Fitting a nanobody to a phage tail assembly chaperone

A proline stands out on this target. It is the second of a back-to-back pair in a loop, a rigid, nonpolar ring on a surface that also carries arginines and glutamates. The protein is a phage tail assembly chaperone (E, 41 or 14) from Pseudomonadota, possibly just one domain of it, and the binder is a 115-residue nanobody. Every structure and outcome here is a computer prediction, with binding estimated from a modelled interface and never measured.

The target: MADEAETTSNPKIRTVPLDTPIIRGETKIESIQLRKPGGGELRGISLVQLGQLQADALHTLIPRISIPPLTKPEAMALEADDLLACGIEIGDFLLQNRRRTAAPEQ

The starting nanobody: QVQLQESGGGLVQPGGSLRLSCAASGSTFGIYSMGWYRQPPGKQREWVATILDDGDTLYADSVKGRFAISRDNAKNTVYLQMNDLKPEDTAVYYCNAVKGRSSSWGQGTQVTVSS

Here is the predicted structure of the unmutated complex.
């Protein structure tokens, strides 16, 4: 569709398939999208802890940037592999914000 | 269980405004988020807006700047102010509340934007 090229050409949204779907009564959330966080969405979050993929930082940020929006309990209930998958995409967003030269690695 | 009752839908001209309301009753302790979804004719239900228990508001890109979600905690009521309505906003609008590992849905209220 012609309008999508104007609104979605920028890769500021990442899709994360969930290995363990989130259950909301009769529906399942089998994947989420993560938006690139703005400064307001990062409020109260240590960027160092976020870059280190600390679970508390991720649990705080994910409800603010996920589509559909997850609740804090849902974010805290993400299995380790799904939480890490979210963290990797979030970490990549952080590196893109400022003159990134290499992805964070062990 | 949480019972949700929507109101405020109707027929409006393009460029017009509507305000939807969703009142929560019953076992409302522990609701983390409330929000609005819509189902356009012949399409799947899509997310519109959410307000979290800390007051943060979140919007789908298609409605940013036109819609505003707000909450009256004393009344356990969430509102969706819809401005600059367009024909593509035509849908059944559903209120949703997420509590624990479940969600509750209202019955839906029809919004029709037509010249």
């Amino acid at each position: 569709m012609a309008d999508e090229a104007e609104t979605t050409s920028n890769p500021k949204i990442r899709t994360v398939p969930l290995d363990t779907p989130i259950i909301r009564g009769e529906t399942k959330i089998e994947s989420i999208q993560l938006r690139k966080p703005g400064g307001g969405e990062l409020r109260g979050i240590s960027l160092v802890q976020l870059g280190q993929l600390q679970a508390d930082a991720l649990h705080t940020l994910i409800p603010r940037i996920s589509i559909p929006p997850l609740t804090k309990p849902e974010a805290m209930a993400l299995e380790a592999d799904d939480l890490l998958a979210c963290g990797i995409e979030i970490g990549d967003f952080l590196l893109q914000n400022r003159r990134r030269t290499a992805a964070p690695e062990q | 269980q949480v019972q949700l009752q929507e109101s405020g839908g109707g027929l409006v001209q393009p460029g017009g405004s509507l305000r939807l309301s969703c009142a929560a009753s019953g076992s409302t302790f522990g609701i983390y988020s409330m929000g609005w979804y819509r189902q356009p004719p012949g399409k799947q239900r899509e997310w519109v807006a959410t307000i979290l228990d800390d007051g943060d508001t979140l919007y789908a890109d298609s409605v940013k700047g036109r819609f505003a979600i707000s909450r009256d905690n004393a009344k356990n009521t969430v509102y969706l102010q819809m401005n600059d309505l367009k024909p593509e906003d035509t849908a059944v609008y559903y209120c949703n509340a997420v509590k624990g590992r479940s969600s509750s849905w209202g019955q839906g209220t029809q919004v029709t934007v037509s010249s």

Numbering runs sequentially along each chain, with no antibody scheme applied. The proline in question is the target's Pro69. Swaps are always in the nanobody, and each trial is built on and compared with the best design so far, the incumbent.

The first trial pairs L52F in CDR2 with R101K in CDR3, and is expected to help greatly. The starting design has no reliable placement on the target, but this one settles into position. Its Phe52 rests on the target's Pro63, a natural partner for an aromatic ring. Its Lys101 lies against the target's Ile23 and forms a backbone-to-backbone hydrogen bond with Gly25. The swaps arrive together, so neither can claim the gain, and both enter the incumbent.

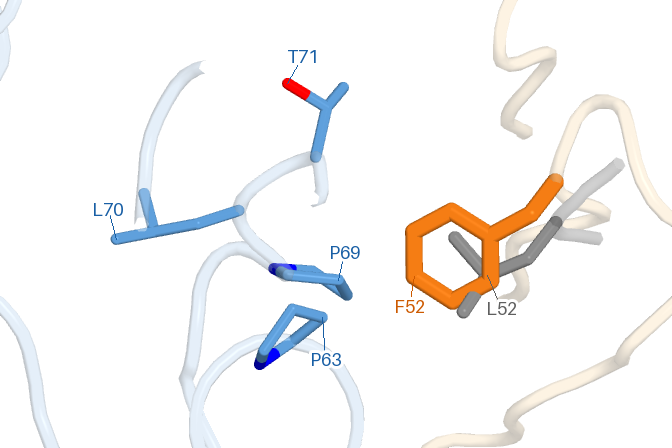
L52F near the target's Pro63 and Pro69, with the old side chain gray, the new one orange and target residues blue. Only one of the repeated predictions is pictured each time, with dashes for its possible hydrogen bonds; the discussion ignores those that don't recur across predictions.

V98I with K101D, both in CDR3, is predicted to be strongly deleterious. In the incumbent, Val98 nestles against the target's Arg24 and Thr71. The variant adds bulk there, reverses the charge at 101 and no longer docks convincingly. Either change could be responsible.

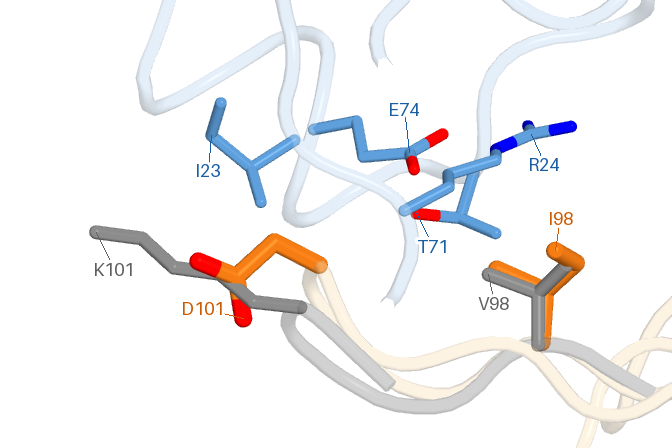
V98I and K101D laid onto the earlier pose, with the target's Ile23, Arg24, Thr71 and Glu74.

On its own, V98Q is expected to hurt badly. The contacts with Arg24 and Thr71 give way to an uncertain placement. Glutamine is longer and more polar than valine, so this spot may prefer a compact, nonpolar side chain.

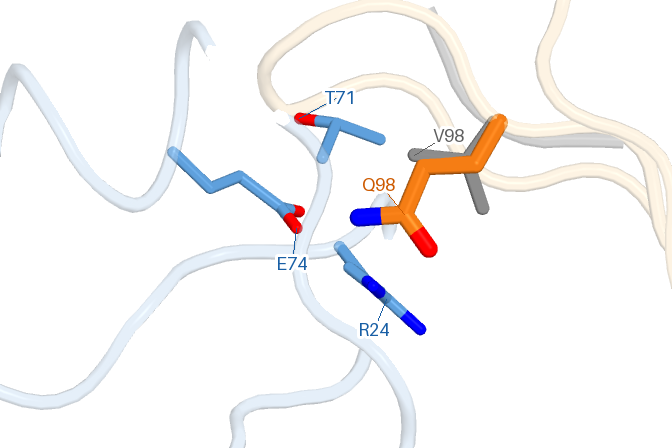
V98Q laid onto the earlier pose, with the target's Arg24, Thr71 and Glu74.

Next come T50L in CDR2 and G100W in CDR3, for which the prediction is strongly deleterious. The nanobody's Thr50 sits on Pro69, while its Gly100 only grazes the target's Ile23 and Glu74. With both enlarged, no dependable pose emerges. Crowding is plausible at either site.

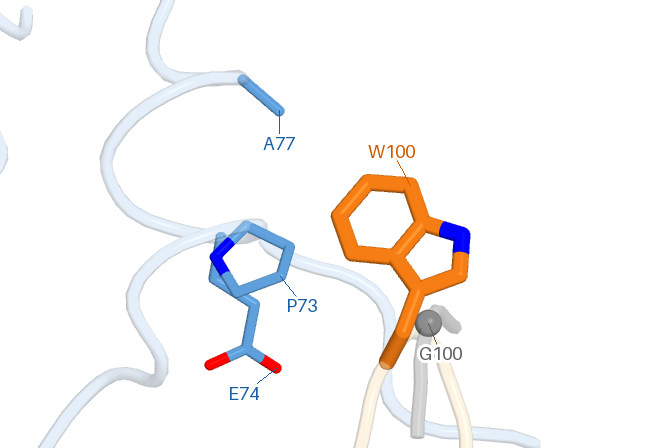
G100W with the target's Pro73, Glu74 and Ala77.

V98R, too, is expected to hurt a great deal. It puts a long, positive side chain where valine met the target's positive Arg24, and the binder loses its defined position. Size and repulsion could both contribute.

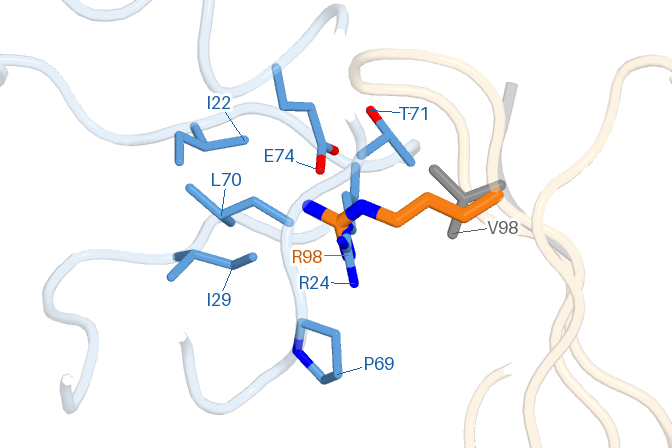
V98R laid onto the earlier pose, with target residues including Arg24, Thr71 and Glu74.

Further along CDR3, S102R with S103Y is predicted to be highly deleterious. Ser102 brushes the target's Gly25, and Ser103 leans on Arg24. Replacing both small side chains with large ones leaves the docking unresolved, perhaps because the loop can no longer lie close to this part of the target.

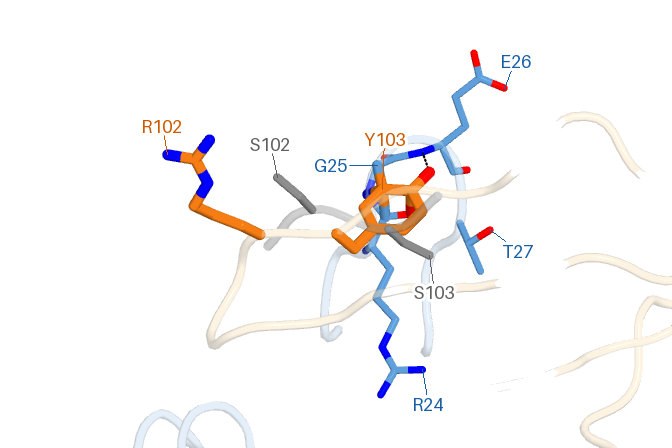
S102R and S103Y beside the target's Arg24, Gly25, Glu26 and Thr27.

The combination of T50V and V98I is expected to hurt severely. The chemical changes are modest: a hydroxyl becomes a methyl over Pro69, and one carbon is added beside Arg24 and Thr71. Even so, the model cannot place the variant with confidence. Ile98 has now appeared in two such designs, though never alone.

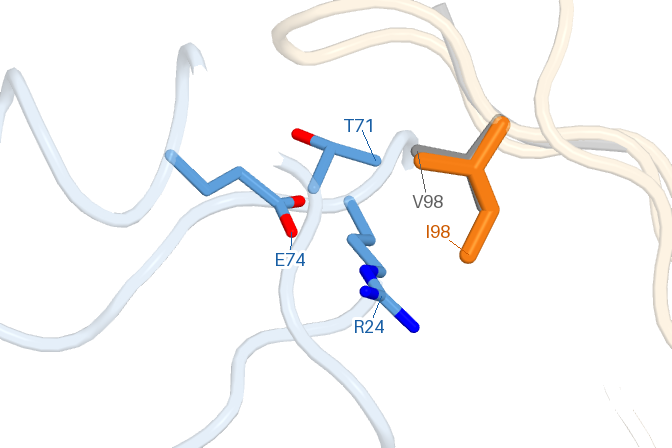
V98I laid onto the earlier pose, with the target's Arg24, Thr71 and Glu74.

T50S with G100V is predicted to be deleterious by a wide margin. This variant does keep a pose, so the changes can be inspected. Ser50, lacking threonine's methyl, only skims Pro69. Val100 makes a glancing contact with the target's Pro73 in place of glycine's with Ile23 and Glu74, and Lys101 comes away from Ile23. The interface seems to loosen in both loops, and the blame cannot be divided.

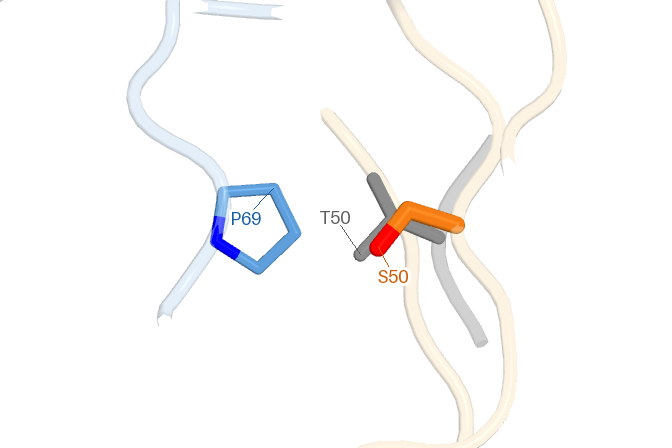
T50S beside the target's Pro69.

In CDR2, D56Q is expected to hurt heavily. The incumbent's Asp56 forms a salt bridge with the target's Arg43. Glutamine can make hydrogen bonds but has no charge, and with it the binder finds no settled position. The charge pair probably helps anchor this loop.

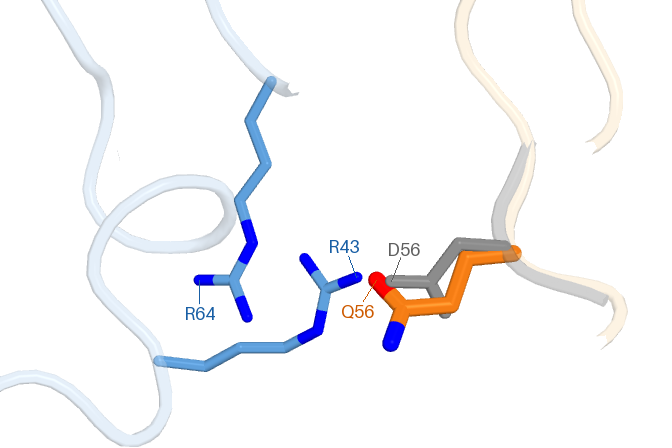
D56Q laid onto the earlier pose, with the target's Arg43 and Arg64.

K101D, now tested alone, is predicted to be deleterious. The hydrogen bond to Gly25 survives, as it uses only backbone atoms, but the contact with Ile23 goes. Aspartate's shortness or its negative charge may be the cost. The drop is smaller than when V98I came along, which suggests that isoleucine added harm of its own.

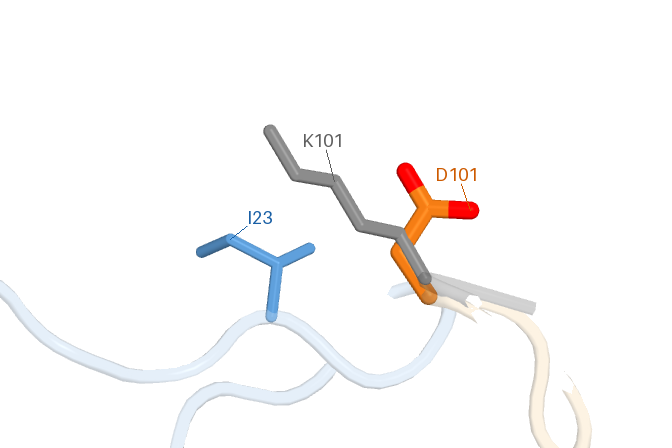
K101D beside the target's Ile23.

Together, V98D and S103Q in CDR3 are expected to hurt sharply. Both original residues touch Arg24, and an aspartate might seem a good match for that arginine. Yet no trustworthy pose remains to show such a pairing, or to show which swap does the damage.

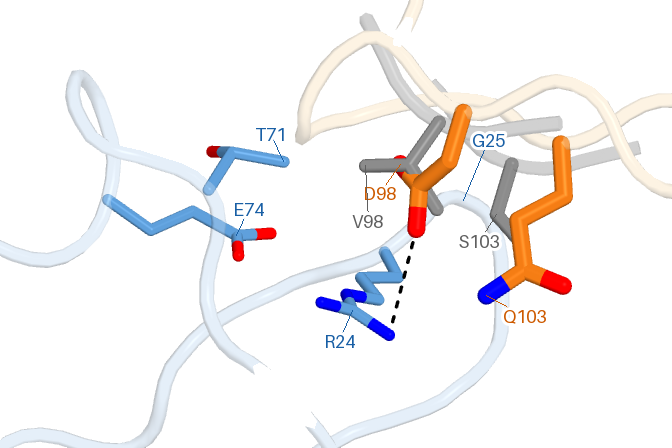
V98D and S103Q with the target's Arg24, Gly25, Thr71 and Glu74.

For L58D in CDR2 with S102G in CDR3, the predicted effect is strongly deleterious. Leu58 lies across the target's Arg64 and Pro69, whereas Ser102 has just its light touch on Gly25. The variant's placement is uncertain. Losing a hydrophobic side chain over the proline is a likely cause, although glycine could also make CDR3 too flexible.

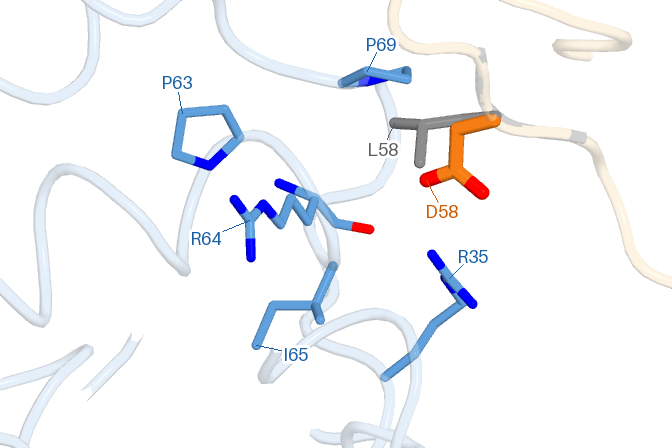
L58D laid onto the earlier pose, with target residues including Arg64 and Pro69.

Y32D, in CDR1, is predicted to be beneficial. The tyrosine has no consistent contact with the target, while the much smaller aspartate fits against Thr71 and Pro73. No salt bridge appears, so the gain may owe more to fit than to charge. Asp32 joins the incumbent.

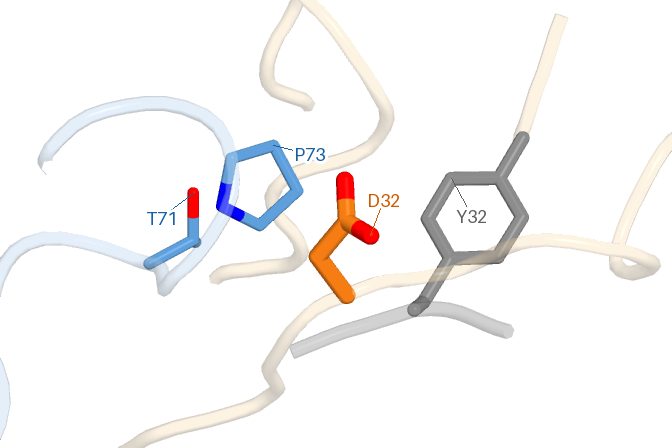
Y32D with the target's Thr71 and Pro73.

Back in CDR2, L58I is expected to help. Isoleucine meets the same Arg64 and Pro69 as leucine, so the contacts alone do not explain the gain. Branching closer to the backbone may give a snugger fit while keeping the position hydrophobic. Ile58 is carried forward.

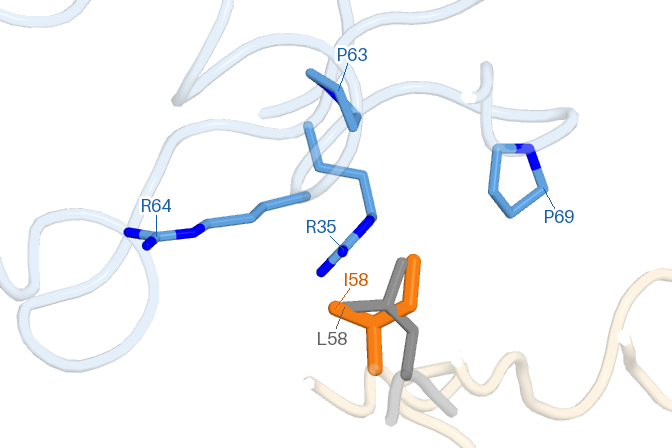
L58I with the target's Arg35, Pro63, Arg64 and Pro69.

On this updated incumbent, V98E is predicted to be deleterious. Glutamate stays against Arg24 and even forms a salt bridge with it, but it gives up Thr71 and brings its negative charge near the target's Glu74. With opposite charges flanking this position, either sign risks repulsion. The poor showing of neutral glutamine suggests that valine's compact, nonpolar shape matters as well.

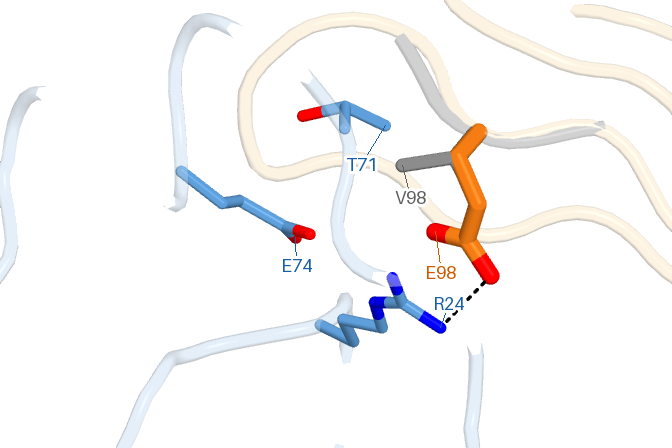
V98E with the target's Arg24, Thr71 and Glu74.

The CDR1 swap T28I is predicted to be neutral. Neither threonine nor isoleucine makes lasting contact with the target, so the added hydrophobic surface presumably has nothing to meet. Thr28 stays.

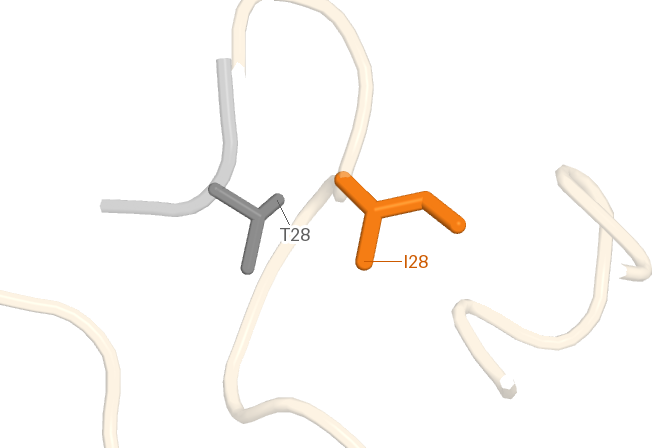
T28I, with the old binder laid onto the new pose and no target residue close enough to draw.

G100S with S102D in CDR3 is expected to make little difference. Position 100 loses its faint contact with Glu74, while Asp102 brushes Ile23 in addition to the Arg24 and Gly25 that serine already grazes. These marginal positions appear to accept this pair of small replacements, and the incumbent is unchanged.

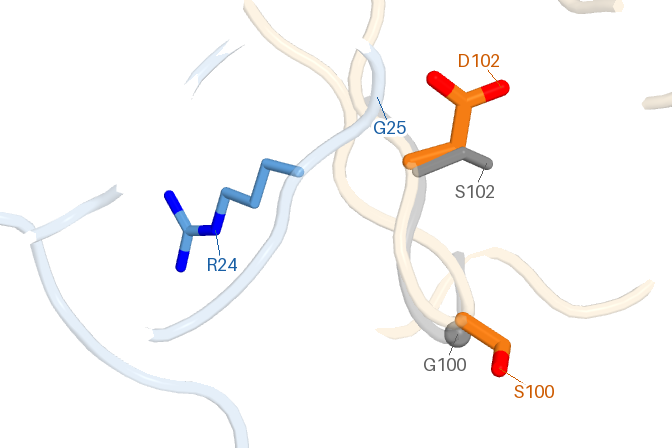
G100S and S102D near the target's Arg24 and Gly25.

K101R, which restores the starting residue, is predicted to be neutral. In the current incumbent, Lys101 keeps its backbone bond to Gly25 but no longer rests on Ile23. Arginine makes both contacts with no clear gain, so touching Ile23 seems to count for little here. The result hints that Phe52 drove the first trial's gain, though the background has changed since. Lys101 remains.

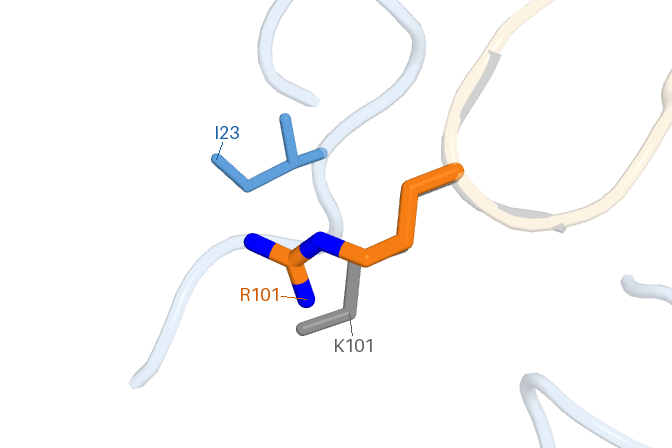
K101R beside the target's Ile23.

In CDR1, S33V is expected to hurt. Serine just reaches Thr71, and valine presses against it more fully, so the extra contact does not account for the loss. The branched side chain may disturb the neighboring Asp32, or the serine hydroxyl may be missed. Ser33 is kept.

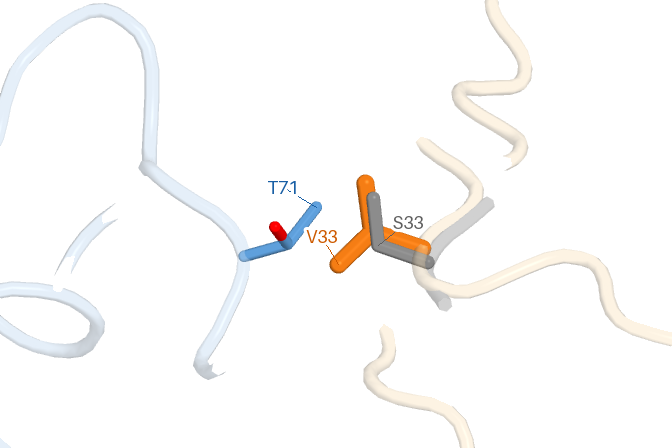
S33V beside the target's Thr71.

The best design overall carries Y32D, L52F, L58I and R101K. It has a confidently modelled interface and is predicted to bind far better than the starting nanobody.

Its sequence: QVQLQESGGGLVQPGGSLRLSCAASGSTFGIDSMGWYRQPPGKQREWVATIFDDGDTIYADSVKGRFAISRDNAKNTVYLQMNDLKPEDTAVYYCNAVKGKSSSWGQGTQVTVSS

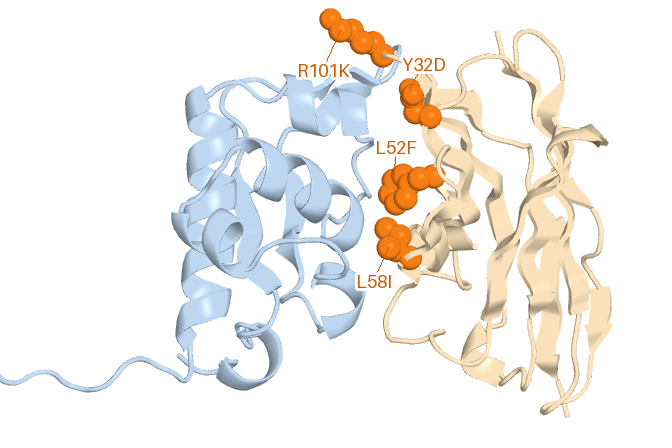
The final complex, with the target pale blue, the nanobody pale orange and side chains that differ from the start as orange spheres.

The predictions favor a binder that covers the target's prolines with closely fitted side chains. Pro69 is the hub, met by the nanobody's Thr50, Ile58 and framework Trp47, which also reaches the target's Arg35 and Ile67. An aromatic Phe52 suits Pro63, and a short Asp32 suits Thr71 and Pro73. Charge is favored at the nanobody's Asp56, which in the final model pairs with the target's Arg43 and Arg64. The framework's Lys64 bridges to the target's Glu41 while sitting near the like-charged Arg35, though neither it nor Trp47 was varied.

In CDR3, the predictions favor compact Val98 against Arg24 and Thr71, Ser103 beside Arg24, and lysine or arginine at 101, whose backbone bonds to Gly25. They argue against long or charged side chains at 98, aspartate at 101, valine at 33 and removing the charge at 56. Changes at 50, aspartate at 58 and bulk at 100, 102 or 103 also look risky, although those were tried only in pairs.